Antibody variants against a bacterial DUF2693 domain-containing protein

The target is a bacterial DUF2693 domain-containing protein: MISVNELIENLKKGVVIIEFKKIDTGEIRSMPSTLNPELVPSSSRILNISSASDTIMVWSMDKEAWRDIRVSTIIKWSIR

The starting antibody Fv, with each chain numbered sequentially: VH: QITLKESGPTLVKPTQTLTLTCTVSGFSLSFYSVNWIRQPPGKALEWLGVIYVIGFKLYNAAFMSRLTITKDNSKNQVVLTMNNMDPVDTATYYCARHEPDGDYTFFDYWGQGTLVTVSS VL: DIQMTQSPSSLSASVGDRVTITCKASQDIYDDLAWYQQKPGKAPKLLIYDASTRFTGVPDRFSGSGYGTDFTFTISSLQPEDIATYFCQQYKTAPYTFGQGTKLEIK

The two are predicted to dock like this:
């Protein structure tokens, strides 16, 4: 079971690689993600994003978009 | 059974504010995000915006100055407010949900839509 | 914004025919593409996502392919109940955008 609070804290610091299982296919996705506003384009920047224990919001570095992720699908995460 | 249903006025005068309510059933707004999409007569669908599970909102830049999306999880309702309506805003308005899958944003279930006509 | 260009705008075919509709993105969207069916007066229904994955309950006569900018939607053997408008949607990045649609009629 991952610690959502620890994940959020590290997302705010920089890039976190989140590994999650796609609900529809079961395939594993590794997504470089951040909540650090310095790493988000200024037109897309949100400074006070709330988190919930069941779903988190991240900026996807490779999709260049905000994504919501169910915490239950997250396998692990690591700092780049 | 998963359903979404749009309700609100069908006729709005120019400059007035449109308020539409999407009432959902068969799923929880604590687990799914809801989007608003519209279709002007004879034209392509236009995505307006989304309210995510955690309450974060993302709007299409073309509409963001006059668009607000809110929700009340306990009432199973998502509300679209669009200010300063103009005849070009005449369209069928849909709400649609997406699953929070970090890789995808497609709309698996849609409401039936409601036609909003903007005219004097 | 990513523009989605769909062709043809309308199509007439016979029961049993193979039907092909194309969708082109103005920039690389990888496989972040969905196909929808919309019957007159009804809500859109999701058929295909991830360019080629059928949504739950969708008959296997419906298929999709493509990657990058060029995508194809196919009905392998047209049935009478397939009369509808079909349209694509990209979801690589917001704003999510849609093709103008292909109206399919049975002759």
């Amino acid at each position: 079971m991952i610690s959502v609070n620890e994940l959020i804290e590290n997302l705010k610091k920089g890039v976190v690689i989140i590994e999650f299982k796609k609900i529809d296919t079961g395939e594993i996705r590794s997504m470089p993600s951040t909540l650090n506003p310095e790493l988000v384009p200024s037109s897309s920047r949100i400074l006070n994003i709330s988190s919930a224990s069941d779903t988190i919001m991240v900026w996807s570095m490779d999709k260049e978009a905000w994504r919501d992720i169910r915490v239950s699908t997250i396998i692990k995460w690591s700092i780049r | 059974q998963i359903t979404l249903k749009e309700s609100g006025p069908t006729l709005v005068k120019p400059t007035q504010t449109l308020t539409l309510t999407c009432t959902v059933s068969g799923f929880s707004l604590s687990f799914y995000s809801v989007n608003w999409i519209r279709q002007p007569p004879g034209k392509a669908l236009e995505w307006l915006g989304v309210i995510y599970v955690i309450g974060f909102k993302l709007y299409n830049a073309a509409f963001m100055s006059r668009l607000t999306i809110t929700k009340d999880n306990s009432k199973n309702q998502v509300v679209l407010t669009m200010n300063n309506m103009d005849p070009v805003d005449t369209a069928t308005y849909y709400c649609a949900r997406h699953e929070p899958d970090g890789d995808y944003t497609f709309f698996d279930y849609w409401g039936q839509g409601t036609l909003v006509t903007v005219s004097s | 914004d990513i523009q989605m260009t769909q062709s043809p705008s309308s199509l007439s075919a016979s029961v049993g025919d193979r039907v092909t509709i194309t969708c082109k993105a103005s920039q690389d969207i990888y496989d972040d593409l969905a196909w929808y069916q919309q019957k007159p007066g009804k809500a859109p229904k999701l058929l295909i996502y991830d360019a080629s994955t059928r949504f739950t309950g969708v008959p296997d006569r419906f298929s999709g392919s493509g990657y990058g900018t060029d995508f194809t939607f196919t009905i392998s053997s047209l049935q009478p109940e397939d009369i509808a408008t079909y349209f694509c949607q990209q979801y690589k990045t917001a704003p999510y955008t849609f093709g103008q649609g292909t109206k399919l009629e049975i002759k």

All structures and binding outcomes here come from computation, not measurement.

Q: What happens when light Asp32 changes to Met?

A: Predicted affinity decreases. The mutation removes a negative charge from CDR-L1, but neither this mutant nor the starting design can be placed reliably on the target, so contacts cannot explain the result.

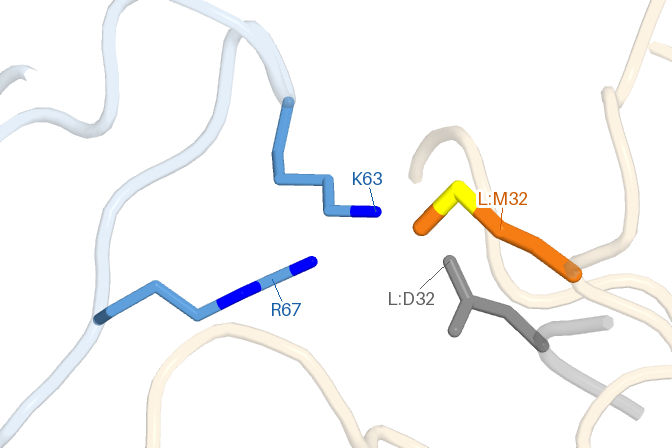
Light Asp32 to Met with target Lys63 and Arg67, showing the old side chain in gray, the new one in orange and target residues in blue. The close-ups each come from a single predicted structure, whose polar contacts are dashed; only those that persist from model to model count as bonds in the text.

Q: What about light Asp50 to Met?

A: Computed binding goes down. A hydrophobic side chain replaces an acid in CDR-L2, and the antibody's position remains uncertain.

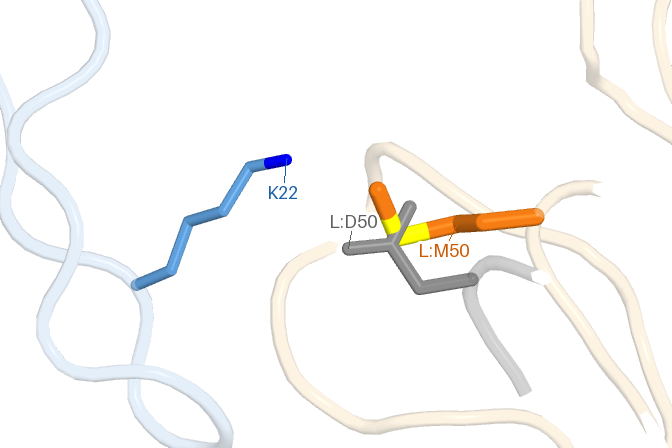
Light Asp50 to Met, with target Lys22.

Q: How does heavy Asp103 to Ile fare?

A: The predicted effect is negative. CDR-H3 trades a carboxylate for a branched hydrocarbon, again with no dependable contacts to interpret.

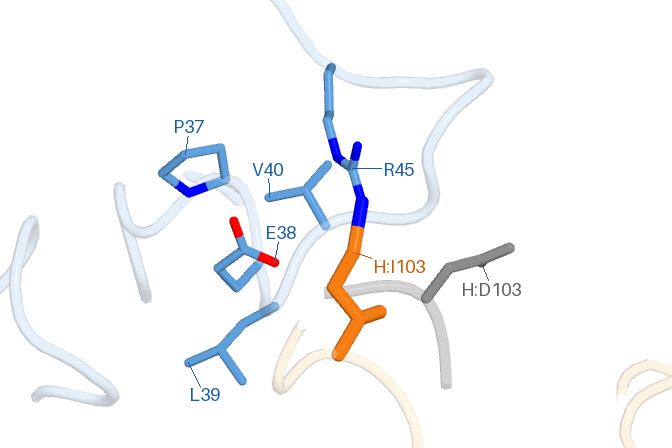
Heavy Asp103 to Ile, with the old binder overlaid on the new pose beside target Glu38, Leu39 and Arg45.

Q: What does heavy Tyr52 to Lys do?

A: It is predicted to diminish binding. An aromatic ring in CDR-H2 gives way to a flexible, positive side chain, and the binding mode stays unresolved.

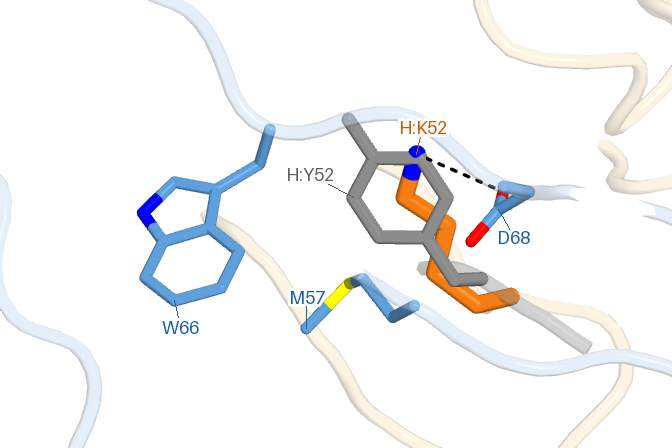
Heavy Tyr52 to Lys, with target Met57, Trp66 and Asp68.

Q: And heavy Tyr52 to Arg?

A: Predicted affinity is about unchanged. Arginine's flat end may replace a ring better than lysine can, though without a trustworthy structure that is a guess. The starting design remains the best design so far.

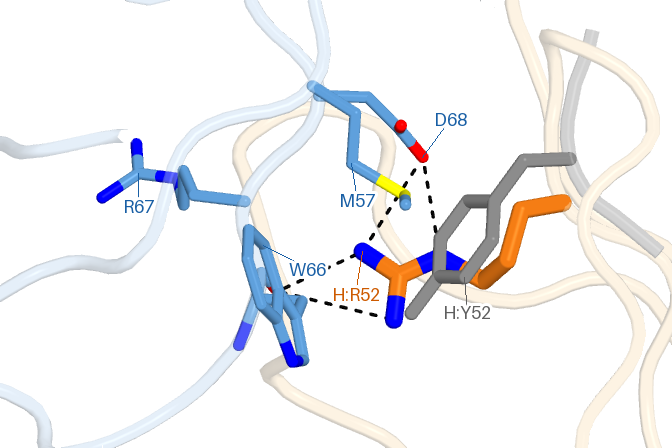
Heavy Tyr52 to Arg, with target Met57, Trp66, Arg67 and Asp68.

Q: What comes of pairing heavy Pro100 to Trp with light Asp50 to Tyr?

A: Computed binding goes down. The pair adds aromatic bulk to CDR-H3 and CDR-L2 without settling the pose, and their effects cannot be separated.

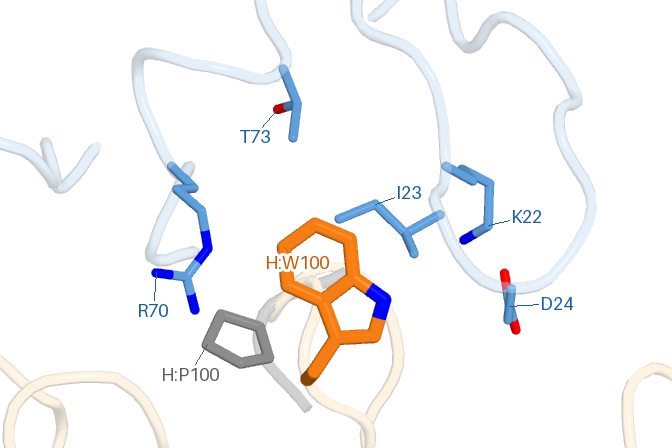
Heavy Pro100 to Trp, with the old binder overlaid on the new pose beside target Ile23, Asp24 and Arg70.

Q: What is the effect of light Thr53 to Tyr?

A: The modelled interface improves. The antibody now takes a well-defined position, with this CDR-L2 tyrosine resting against target Thr25 and hydrogen bonding to target Glu27. Its longer reach may supply an anchor that threonine cannot. The mutation is kept.

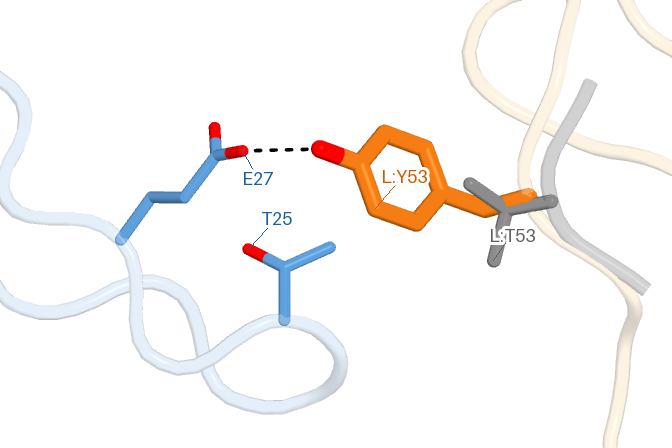
Light Thr53 to Tyr, with target Thr25 and Glu27.

Q: How does heavy Phe31 to Ser compare with the best design so far?

A: Predicted affinity increases sharply. This CDR-H1 position gives up packing against target Asp54 but keeps its backbone hydrogen bond to target Arg70, while light Lys92 gains contact with target Lys63. A bulky ring may fit poorly beside the acidic residue. Serine carries forward.

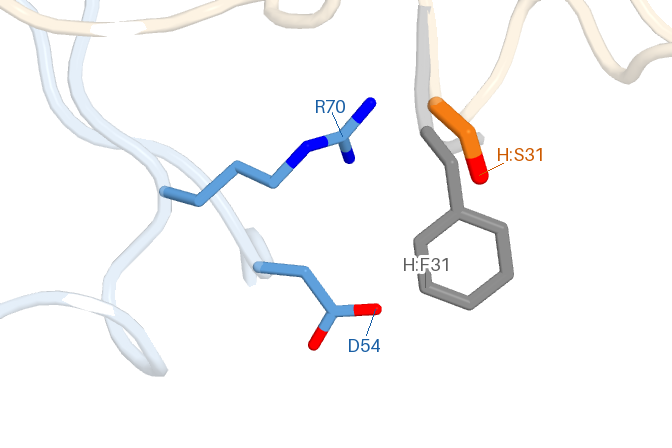
Heavy Phe31 to Ser, with target Asp54 and Arg70.

Q: What happens with heavy Ser33 to Gly, heavy Ile54 to Asn and light Asp32 to Thr together?

A: The predicted effect is strongly negative. Heavy position 33 loses its hydrogen bond to target Asp68, and heavy Asn54 only grazes target Met57, where isoleucine packs. Light Thr32 still touches target Lys63 but cannot form aspartate's salt bridges to it and target Arg67. Any of these losses could contribute, and the mutant is dropped.

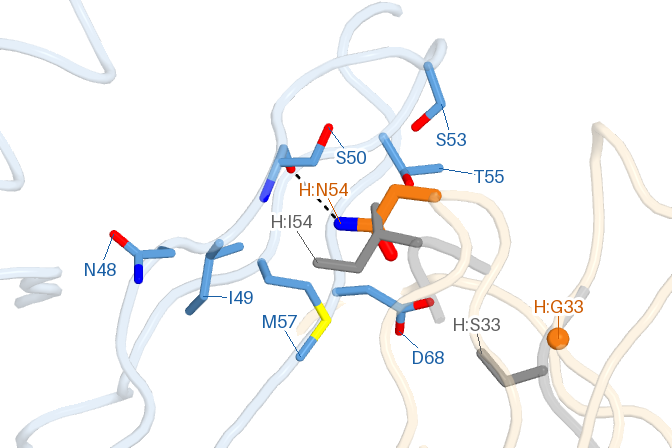
Heavy Ile54 to Asn and Ser33 to Gly, with target residues including Thr55, Met57 and Asp68.

Q: What about heavy Ser33 to Arg, heavy Val53 to Ile and heavy Phe56 to Asn?

A: The modelled interface deteriorates severely. Heavy Arg33 turns the hydrogen bond with target Asp68 into a salt bridge, but brings positive charge close to target Arg67. In CDR-H2, position 53 swaps target Thr55 for Asp68, and position 56 loses its packing against target Trp66. The antibody shifts, and heavy Glu99 loses its salt bridge to target Arg70. Repulsion and the missing ring are both plausible causes, and none of the mutations is kept.

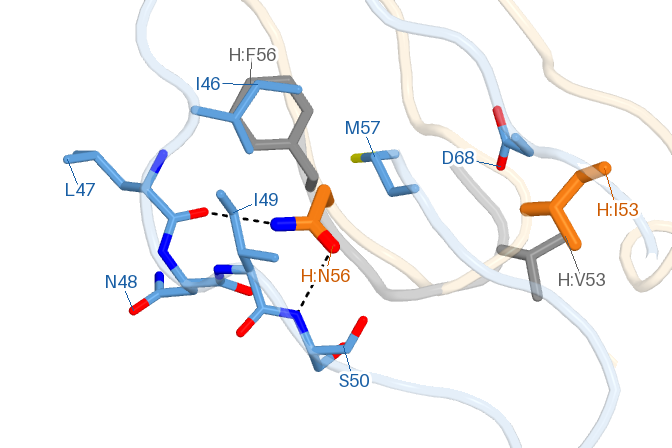
Heavy Phe56 to Asn and Val53 to Ile, with target residues including Ile46, Ser50, Met57 and Asp68.

Q: How do heavy Ser33 to Asn, heavy Tyr104 to Ser and light Thr93 to Ser fare together?

A: They are predicted to boost binding. Heavy Asn33 preserves the hydrogen bond to target Asp68. Heavy position 104 stops packing against target Lys22 and Asp24, and light position 93 in CDR-L3 loses its hydrogen bond to the backbone of target Glu64. New contacts may compensate: heavy Glu99 leans on target Arg70, and light Lys92 hydrogen bonds to the backbone of target Lys63. No single mutation can be credited, and all three carry forward.

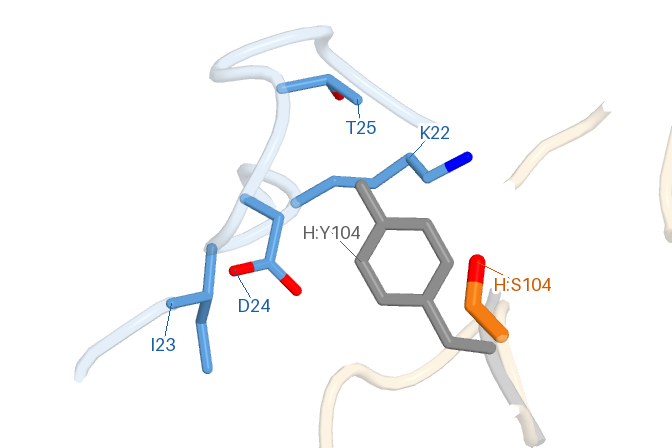
Heavy Tyr104 to Ser, with target Lys22, Ile23, Asp24 and Thr25.

Q: What does heavy Ser31 to Gly do?

A: Computed binding holds about steady. The hydrogen bond to target Arg70 uses the antibody's backbone and survives, which probably explains the tolerance. Serine stays.

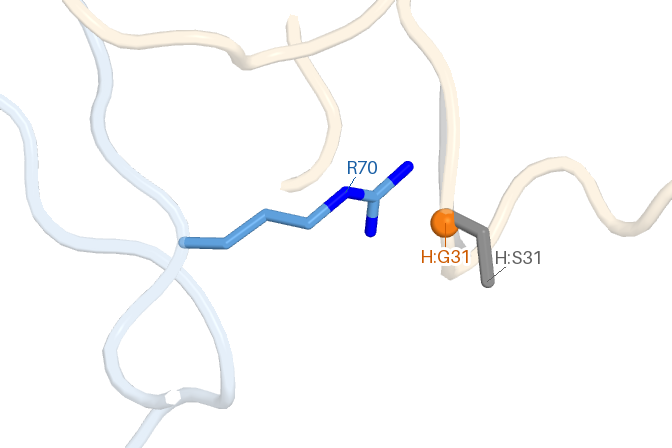
Heavy Ser31 to Gly, with target Arg70.

Q: And heavy Tyr32 to Arg?

A: The predicted effect is roughly neutral. This CDR-H1 tyrosine only brushes target Arg70, while arginine puts a like charge nearby, and some contacts elsewhere disappear. The contacts do not explain why this costs so little. Tyrosine is retained.

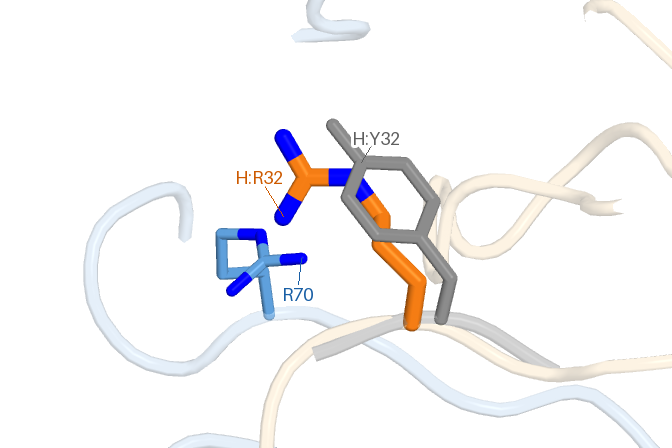
Heavy Tyr32 to Arg, with target Arg70.

Q: What follows from light Asp32 to Arg?

A: Predicted affinity decreases steeply. The salt bridges to target Lys63 and Arg67 vanish, and the arginine sits near target Lys22. This positive patch appears to prefer an acid, consistent with the earlier methionine and threonine mutants here. Aspartate stays.

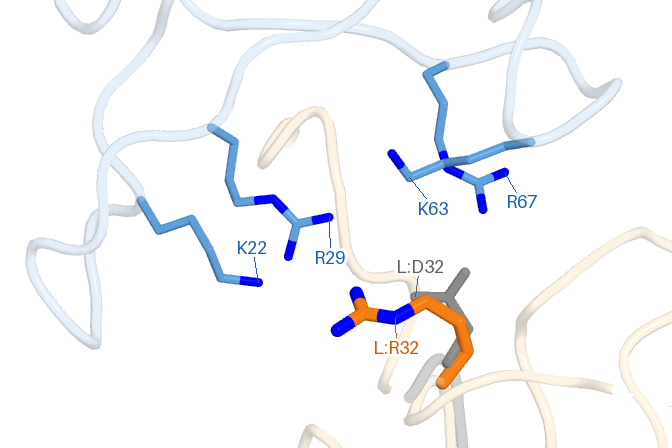
Light Asp32 to Arg, with target Lys22, Arg29, Lys63 and Arg67.

Q: What is the effect of heavy Leu58 to Glu with heavy Thr105 to Val?

A: Computed binding goes up. In CDR-H2, glutamate lies against target Trp66, as leucine does. In CDR-H3, valine packs against target Arg67, whereas threonine makes no lasting contact. Heavy Ser104 also gains a hydrogen bond to target Lys22. These gains may outweigh the losses, which include the salt bridge from light Asp32 to target Arg67. Neither mutation is tested alone, and both are kept.

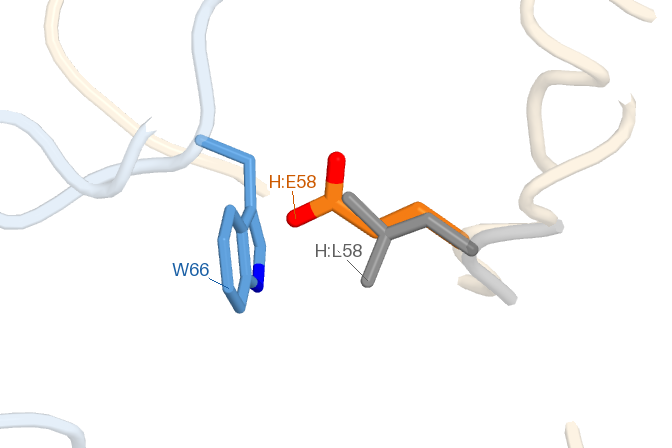
Heavy Leu58 to Glu, with target Trp66.

The best design overall combines light Tyr53 and Ser93 with heavy Ser31, Asn33, Glu58, Ser104 and Val105. Its interface is confidently modelled, and its predicted binding is far better than the starting design's: VH: QITLKESGPTLVKPTQTLTLTCTVSGFSLSSYNVNWIRQPPGKALEWLGVIYVIGFKEYNAAFMSRLTITKDNSKNQVVLTMNNMDPVDTATYYCARHEPDGDSVFFDYWGQGTLVTVSS VL: DIQMTQSPSSLSASVGDRVTITCKASQDIYDDLAWYQQKPGKAPKLLIYDASYRFTGVPDRFSGSGYGTDFTFTISSLQPEDIATYFCQQYKSAPYTFGQGTKLEIK

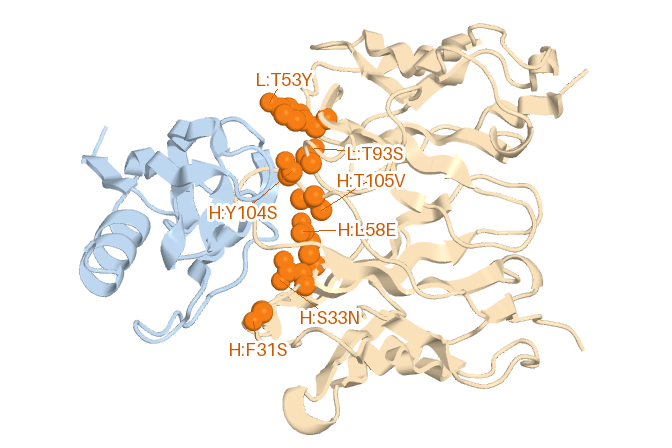
The final complex, with the target in pale blue, the binder in pale orange and side chains that differ from the start as orange spheres.

The predictions favor acids facing the target's positive patch: heavy Asp103 pairs with target Lys22, Arg29 and Lys63, light Asp32 with target Lys63, and light Asp50 with target Lys22. Heavy Glu99 likewise pairs with target Arg70. They also favor aromatic or hydrophobic side chains at heavy 52, 54 and 56 over the target's Met57 and Trp66 surface, and a tyrosine at light 53 reaching target Thr25 and Glu27.

Heavy Pro100 and Gly102 hold the target strand at Arg70 and Asp68 through backbone hydrogen bonds. Nearby, the better-ranked designs have a small residue at heavy 31 and a neutral hydrogen-bonding one at heavy 33. The predictions argue against phenylalanine at heavy 31, lysine at heavy 52, hydrophobic replacements for the salt-bridging aspartates and, especially, a positive charge at light 32.